Client: The target is glycine cleavage system protein R from Microbacterium, possibly a single domain of it: MTTLVLTVVGVDRAGIVSAVAEVISAHGGNWENSELAELAGTFAGVIQVDVGPSRADELRDALSVLEGLASIVVVTPGRSLQPRSELAVRVMGNDRVGIVREVTSALGERGVNVVRMTTQTQDAAMSGGRLFQAEIVAAVPADTPATEIVAALESIAADIQVEATVLQRE

The starting minibinder is: DDDDDYFSKAVLFAHVVLAAAAQFKEEFGKPFDFNDKDNDDDFEIFLSLFKKYYYYYFGDDDDELYEFFLEQLKSLYNQ

In silico complex, binder last:
Amino acid sequence: MTTLVLTVVGVDRAGIVSAVAEVISAHGGNWENSELAELAGTFAGVIQVDVGPSRADELRDALSVLEGLASIVVVTPGRSLQPRSELAVRVMGNDRVGIVREVTSALGERGVNVVRMTTQTQDAAMSGGRLFQAEIVAAVPADTPATEIVAALESIAADIQVEATVLQRE
Amino acid sequence: DDDDDYFSKAVLFAHVVLAAAAQFKEEFGKPFDFNDKDNDDDFEIFLSLFKKYYYYYFGDDDDELYEFFLEQLKSLYNQ
Repeated sequence: MTTLVLTVVGVDRAGIVSAVAEVISAHGGNWENSELAELAGTFAGVIQVDVGPSRADELRDALSVLEGLASIVVVTPGRSLQPRSELAVRVMGNDRVGIVREVTSALGERGVNVVRMTTQTQDAAMSGGRLFQAEIVAAVPADTPATEIVAALESIAADIQVEATVLQRE
Repeated sequence: DDDDDYFSKAVLFAHVVLAAAAQFKEEFGKPFDFNDKDNDDDFEIFLSLFKKYYYYYFGDDDDELYEFFLEQLKSLYNQ
């Protein structure tokens, strides 16, 4: 199987999703996964599609004429065979420029994929200044314990606190 | 390895787009429309907001991830 990763942005979520689903079905693809969000009238996200190698080019060509696809990337199929667990991670700490890079780099060094991320910043009434919070759904290699991920993230800085929960759905 | 990074990069790109889009709507009362090719001024404003949020999230704006994100954004506008 060949995997396509589609990056999508637009303002008509129903229309974009319907058009993509129709093209995938017509060209023998399977919509395997997606993380789609909408904020302030803008829709953005990622769609993962699997397709037989002999039809991958025809599917990619058919998708490329749709509006709202920022990229269509073919990925190496070997990763899709590895068992993974999903981990819900909450990261809290003092807000600072580059904090998302620090978090995502620590995850990436361990082969962890970010499936979904939301962030927020709020005033810290007790300590002054601003607090950063990220809620991340991560796909973690099955042989990597959650305690290792927590330790890696907490090592970013002394003020970083991490909570992790293994997700049991699916 | 490197192929797994595309999904994560795309999720991060979407996150930055949504942050910029939310601020654009807050300032101008409507979502930014990538299909409105006659409004280069609005695109320049959106691009400025996108760069602001990228810098805030990632701290450095002269690397390969920044270039990847800008190419994604410009591709969308030029469709």

How does it sit?

Consultant: Every structure and effect here comes from a computed prediction of the interface, not from measurement. The binder's first helix lies across the target's strands, resting on Phe7, Val11, His15 and Leu18, among others. Its second helix meets the target around Gly98, Val100 and Arg101, and its third lies near the target's Ala70.

Client: The first candidate combines D63K and Q72H. The binder's loop residue Asp63 forms a salt bridge with target Arg101, while Gln72, in the third helix, touches target Ala70 and hydrogen-bonds to Ser71. Is it an upgrade or a downgrade?

Consultant: A predicted downgrade, so the starting design remains the incumbent. His72 keeps both partners, but the salt bridge goes, as does binder Tyr54's hydrogen bond to Arg101. Placing a positive charge near arginine may be responsible, though neither replacement is isolated.

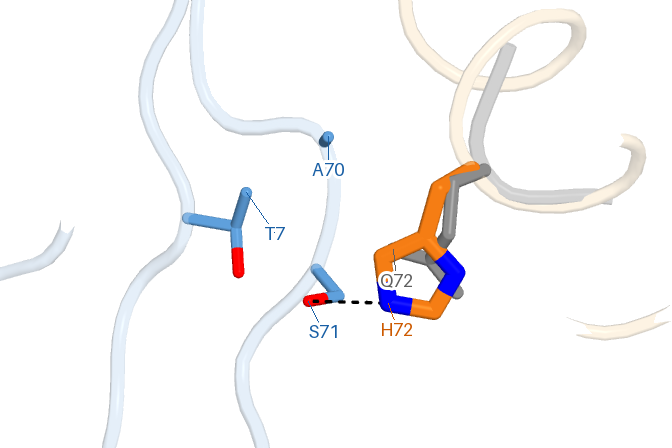
Q72H beside target Thr7, Ala70 and Ser71, with the old side chain gray, the new one orange and target residues blue. These views use one predicted model apiece and draw its polar contacts as dashes; the description keeps to bonds found in a majority of the models.

Client: Leu12, in the binder's first helix, rests against target Thr104 and Met117. Would L12N bind less well than the incumbent?

Consultant: Yes, far less well in the prediction. No reliable pose emerges, so I can only infer that polar asparagine is a poor substitute for a hydrophobic contact.

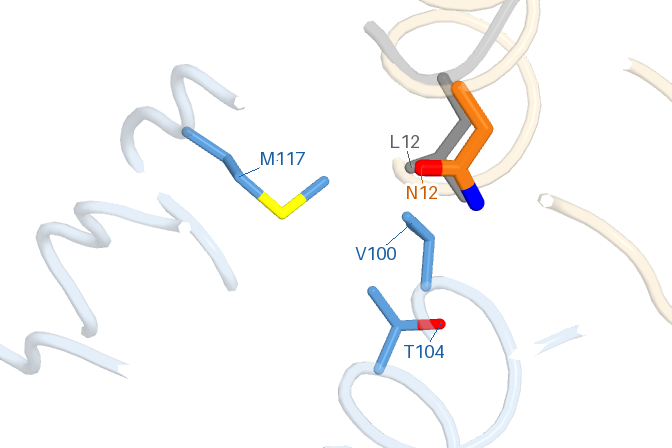
L12N with target Val100, Thr104 and Met117.

Client: Early in that helix, Asp3 touches target Val75 and hydrogen-bonds to Thr76. Where does D3Y land relative to the incumbent?

Consultant: Above it, as computed, and it is carried forward. Tyr3 lies against target Thr3, Val5, Gln48, Val75 and Arg79, with a hydrogen bond to Gln48. The ring probably helps by covering strand surface that aspartate cannot reach.

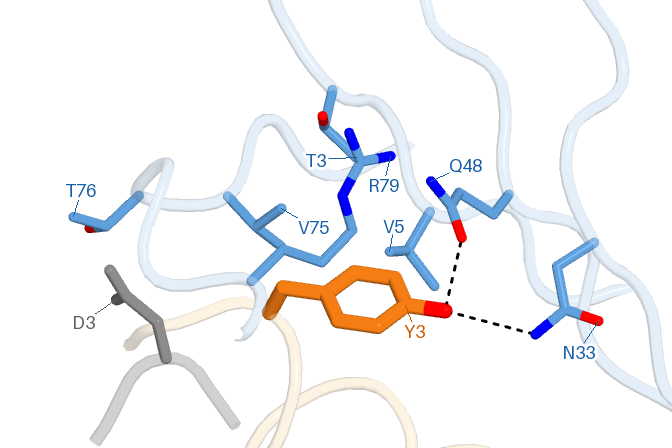
D3Y, with the old binder laid onto the new pose, near target Thr3, Val5, Gln48 and Arg79.

Client: In the second helix, Tyr57 makes backbone hydrogen bonds with target Val100 and Arg101, leans on Val100 and hydrogen-bonds to Thr119. Is Y57G expected to keep, gain or lose binding?

Consultant: It is likely to lose a great deal, and its placement becomes uncertain. Glycine removes the ring and may also loosen the helix that presents those backbone bonds.

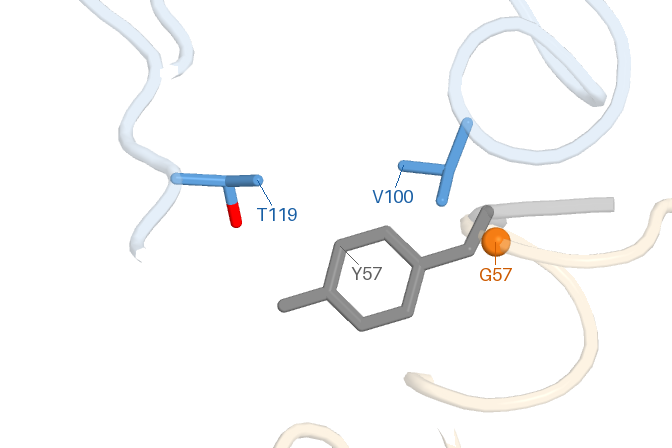
Y57G with target Val100 and Thr119.

Client: Leu18, in the first helix, sits among target Ala37, Leu39, Thr42, Phe43 and Ala44. Is binding lower or higher after L18M?

Consultant: Predicted binding is lower. Methionine picks up target Glu38 but leaves Thr42 and Phe43, suggesting that branched leucine fits this patch better.

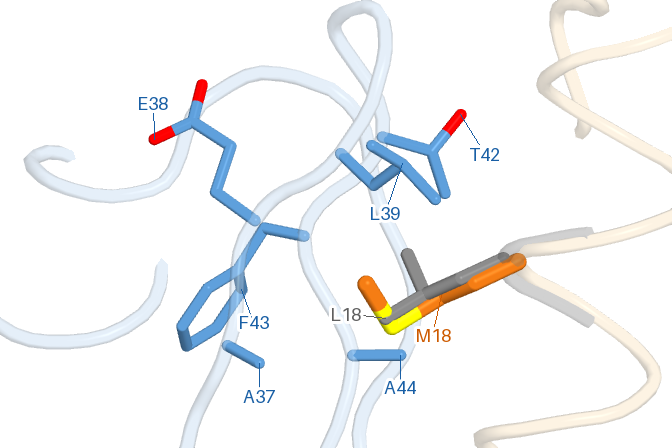
L18M among target Ala37, Glu38, Leu39, Thr42, Phe43 and Ala44.

Client: Tyr56, in the second helix, touches and hydrogen-bonds to target Asp95, and its backbone bonds to Gly98. Ser75, in the binder's third helix, only grazes target Ala70. Does binding survive Y56A with S75V intact?

Consultant: Yes, and it is predicted to improve, so both join the incumbent. Ala56 keeps the backbone bond, while Val75 meets target Ile72. That hydrophobic contact is a plausible benefit, but the credit cannot be divided between the replacements.

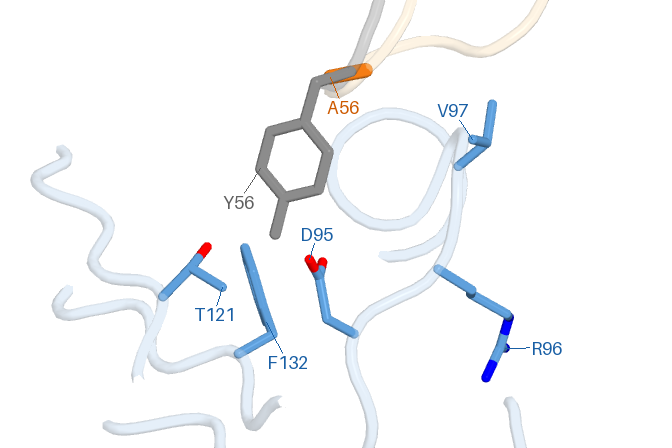
Y56A near target Asp95, Arg96, Val97, Thr121 and Phe132.

Client: The binder's loop residue Asn35 now touches target Gly68. Is N35L an upgrade or a downgrade?

Consultant: A computed downgrade. Leucine adds target Leu69 and Ala70, while binder Tyr3 loses a hydrogen bond to target Asn33 and binder Val11 leaves target Val115. Those distant losses may outweigh the local gain.

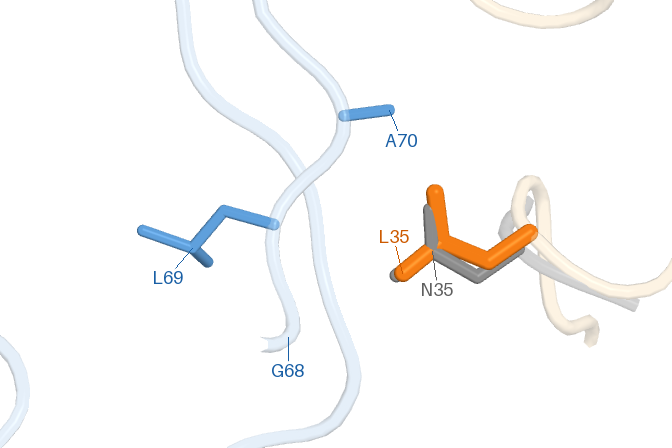
N35L beside target Gly68, Leu69 and Ala70.

Client: Phe7, in the first helix, lies on target Ser34, Glu35 and Val46. Would F7W bind less well than the incumbent?

Consultant: No, it is predicted to bind better, and becomes the incumbent. Trp7 keeps those neighbours, adds target Val5, Asn33, Ile47 and Gln48, and hydrogen-bonds to the backbone of Val115. The larger ring seems to fill the site more fully, and its NH offers a donor that phenylalanine lacks.

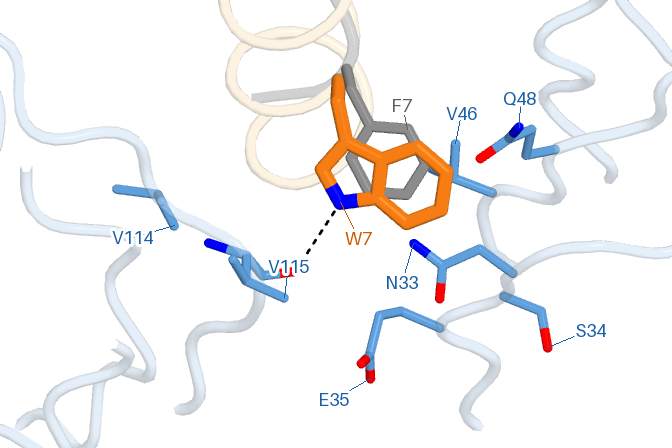
F7W among target Asn33, Ser34, Glu35, Val46, Gln48 and Val115.

Client: Another candidate pairs Y3D with H15R in the first helix. Tyr3 covers target Thr3, Val5, Gln48 and Arg79; His15 lies along target Met117, Thr118 and Thr119, hydrogen-bonding to the last. Where does it land?

Consultant: Far below the incumbent in the prediction. Asp3 reaches only target Pro77, and Arg15 loses target Thr119. Undoing the favorable tyrosine probably contributes, and the arginine's share is unknown.

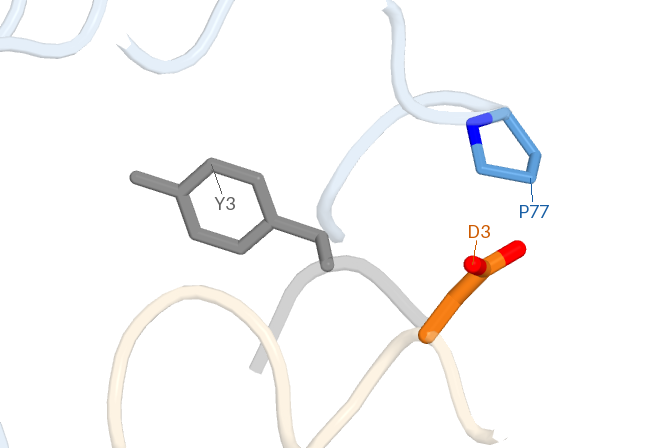
Y3D near target Pro77, with the old binder laid onto the new pose.

Client: Phe13, also in the first helix, rests on target Thr7. Should I expect F13M to keep, gain or lose binding?

Consultant: Expect a large loss. Methionine still touches Thr7, so the local contact does not explain it. Binder Trp7 and Val11 lose contacts, hinting that the ring helps seat the helix.

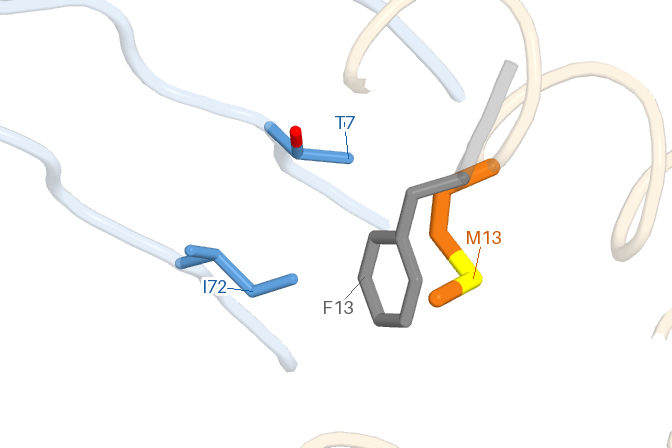
F13M with target Thr7 and Ile72.

Client: Phe58, in the second helix, presses against target Val100 and Arg101, and its backbone hydrogen-bonds to Arg101. Is binding lower or higher after F58V?

Consultant: Much lower, as modelled. Valine only brushes Arg101, and binder Tyr6 and Val11 lose contacts too. It is probably too short to stand in for the ring.

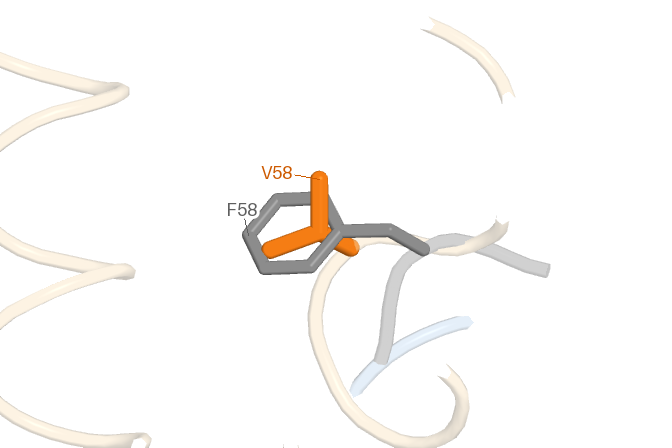
F58V, with the old binder laid onto the new pose and no target residue close enough to draw.

Client: Binder Phe13 touches target Thr7, and Tyr54, in the second helix, hydrogen-bonds to target Arg101. Does binding survive F13W with Y54D intact?

Consultant: No, predicted binding weakens sharply. Trp13 meets target Ile72 instead, and Asp54 finds no lasting partner despite a charge complementary to Arg101. Tryptophan's bulk, aspartate's short reach or both could be responsible.

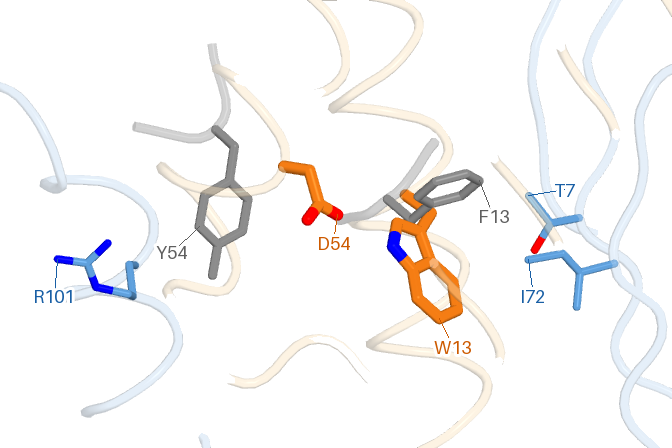
F13W and Y54D with target Thr7, Ile72 and Arg101.

Client: Ser8, in the first helix, touches target Val114 and hydrogen-bonds to its backbone. Is S8W an upgrade or a downgrade?

Consultant: A large predicted downgrade. Trp8 merely skims target Asn113 and Val114. The serine's hydrogen bond is gone, along with binder Trp7's bond to target Val115. This close approach to the strand appears to need a small residue.

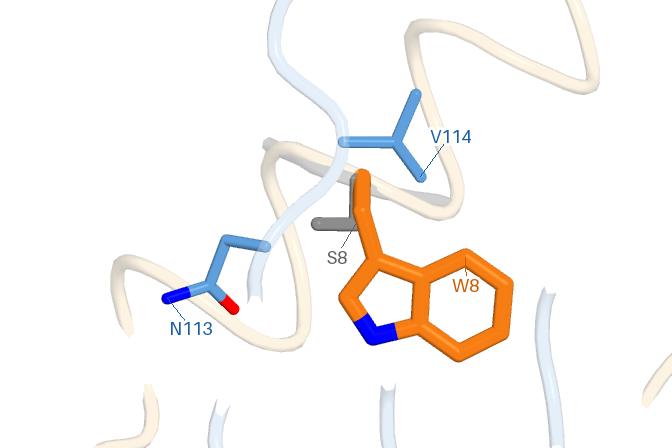
S8W beside target Asn113 and Val114.

Client: Binder Ala56 holds target Gly98 through a backbone hydrogen bond. Would A56K bind less well than the incumbent?

Consultant: No, about as well by prediction, so alanine stays. Lysine keeps that bond and adds a salt bridge to target Asp95 and a hydrogen bond to Thr121. The cost of desolvating and ordering a flexible side chain may cancel those gains.

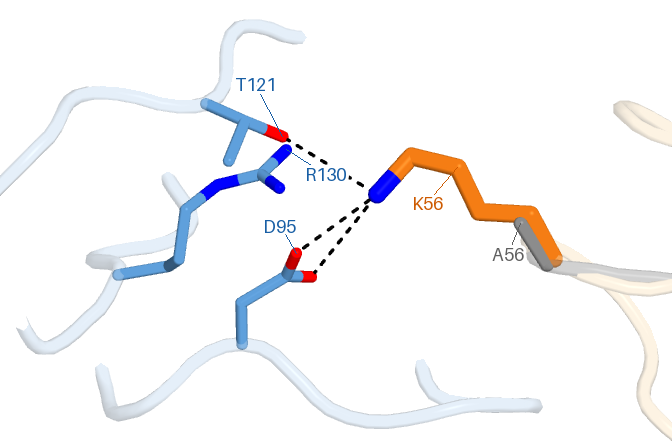
A56K with target Asp95, Thr121 and Arg130.

Client: Binder Tyr3 hydrogen-bonds to target Gln48 and also covers Thr3, Val5 and Arg79. Where does Y3L land?

Consultant: Far below the incumbent, as computed. Leucine touches target Thr3, Thr76 and Arg79 but misses Val5 and Gln48, and binder His15 loses target Thr118 and Thr119. Hydrophobicity alone seems insufficient without tyrosine's reach and hydroxyl.

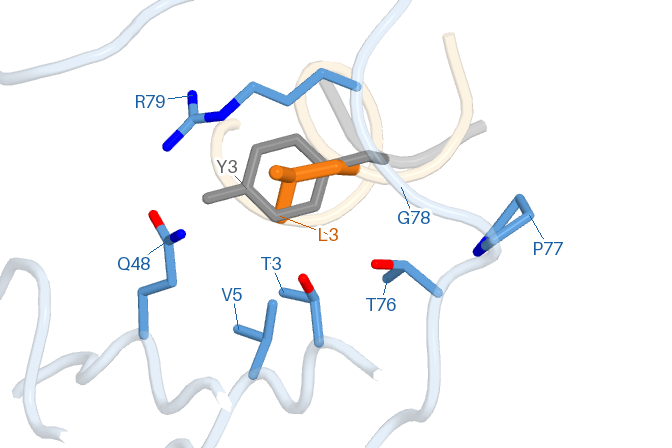
Y3L among target Thr3, Val5, Gln48, Thr76 and Arg79.

Client: Binder His15 lines target Met117 through Thr119, with a hydrogen bond to Thr119. Is H15L expected to keep, gain or lose binding?

Consultant: It is likely to keep it, and the incumbent stands. Leucine covers the same stretch without the hydrogen bond, while binder Tyr57 gains one to Thr119. Filling the space may matter more here than polarity.

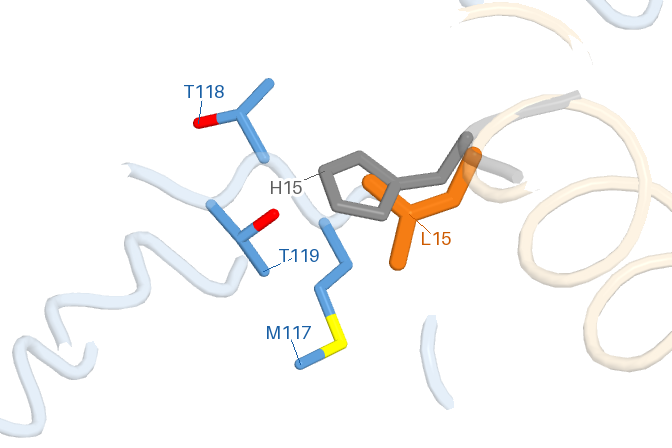
H15L along target Met117, Thr118 and Thr119.

Client: Binder Leu12 still rests on target Thr104 and Met117. Is binding lower or higher after L12G?

Consultant: Far lower in the prediction. Gly12 has no stable contact, the binder shifts, and its Trp7 and Ser8 lose their hydrogen bonds to the target backbone. Together with L12N, this suggests that leucine's hydrophobic bulk anchors the helix.

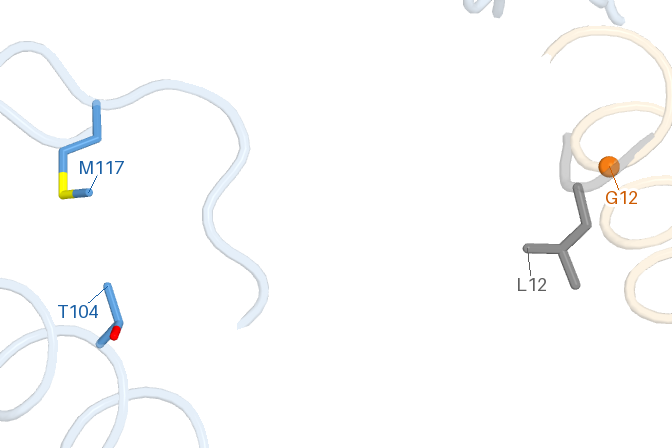
L12G with target Thr104 and Met117.

Client: Returning to binder Ala56 and its backbone bond with target Gly98, does binding survive A56E intact?

Consultant: No, it is predicted to weaken. The backbone bond moves to target Arg101. Repulsion from target Asp95 could explain why glutamate fares worse where alanine and lysine are tolerated.

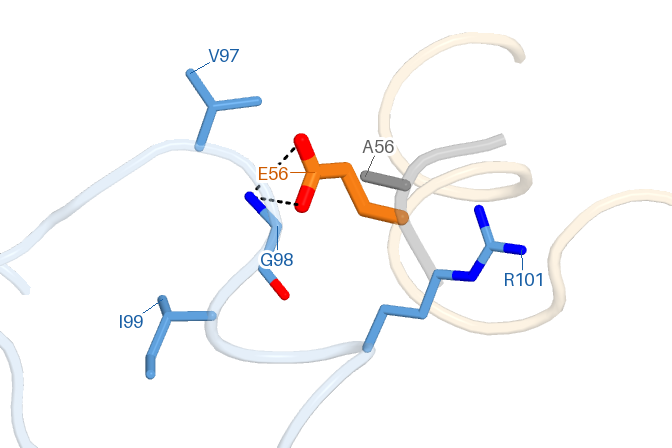
A56E, with the old binder laid onto the new pose, near target Val97, Gly98, Ile99 and Arg101.

Client: Which design comes out best overall?

Consultant: The one carrying D3Y, F7W, Y56A and S75V. It is predicted to bind far better than the start, with a confidently modelled interface. Its sequence is: DDYDDYWSKAVLFAHVVLAAAAQFKEEFGKPFDFNDKDNDDDFEIFLSLFKKYYYAYFGDDDDELYEFFLEQLKVLYNQ

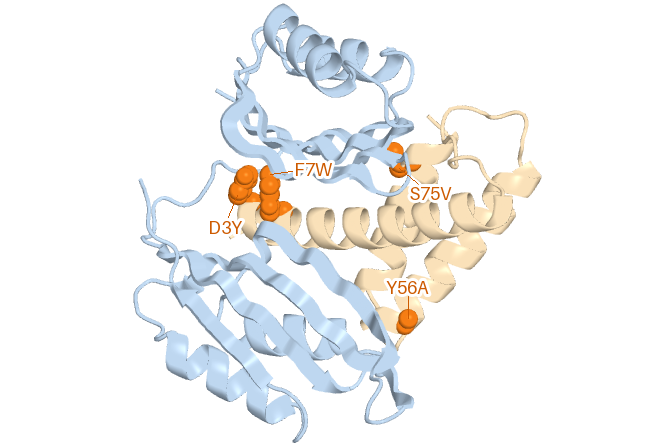
The whole final complex, with the target pale blue, the binder pale orange and side chains that differ from the start as orange spheres.

Client: What does this target want from a binder?

Consultant: The predictions favor a first helix fitted closely to the target's strands, with aromatics that can also hydrogen-bond: tyrosine at binder position 3 and tryptophan at 7. They favor a small serine at 8, leucines at 12 and 18, and phenylalanine at 13, while 15 accepts histidine or leucine.

In the second helix, they favor keeping the rings of Tyr57 and Phe58 against target Val100. Binder position 56 takes alanine or lysine. Keeping Tyr54 and Asp63 as partners for target Arg101, and placing Val75 against target Ile72, also looks useful, though that evidence comes only from paired replacements.

They argue against stripping down the binder's hydrophobic anchors, crowding position 8 or putting a negative charge at 56. Added contacts alone are a poor guide: lysine at 56 and leucine at 35 both make more, and neither improves predicted binding.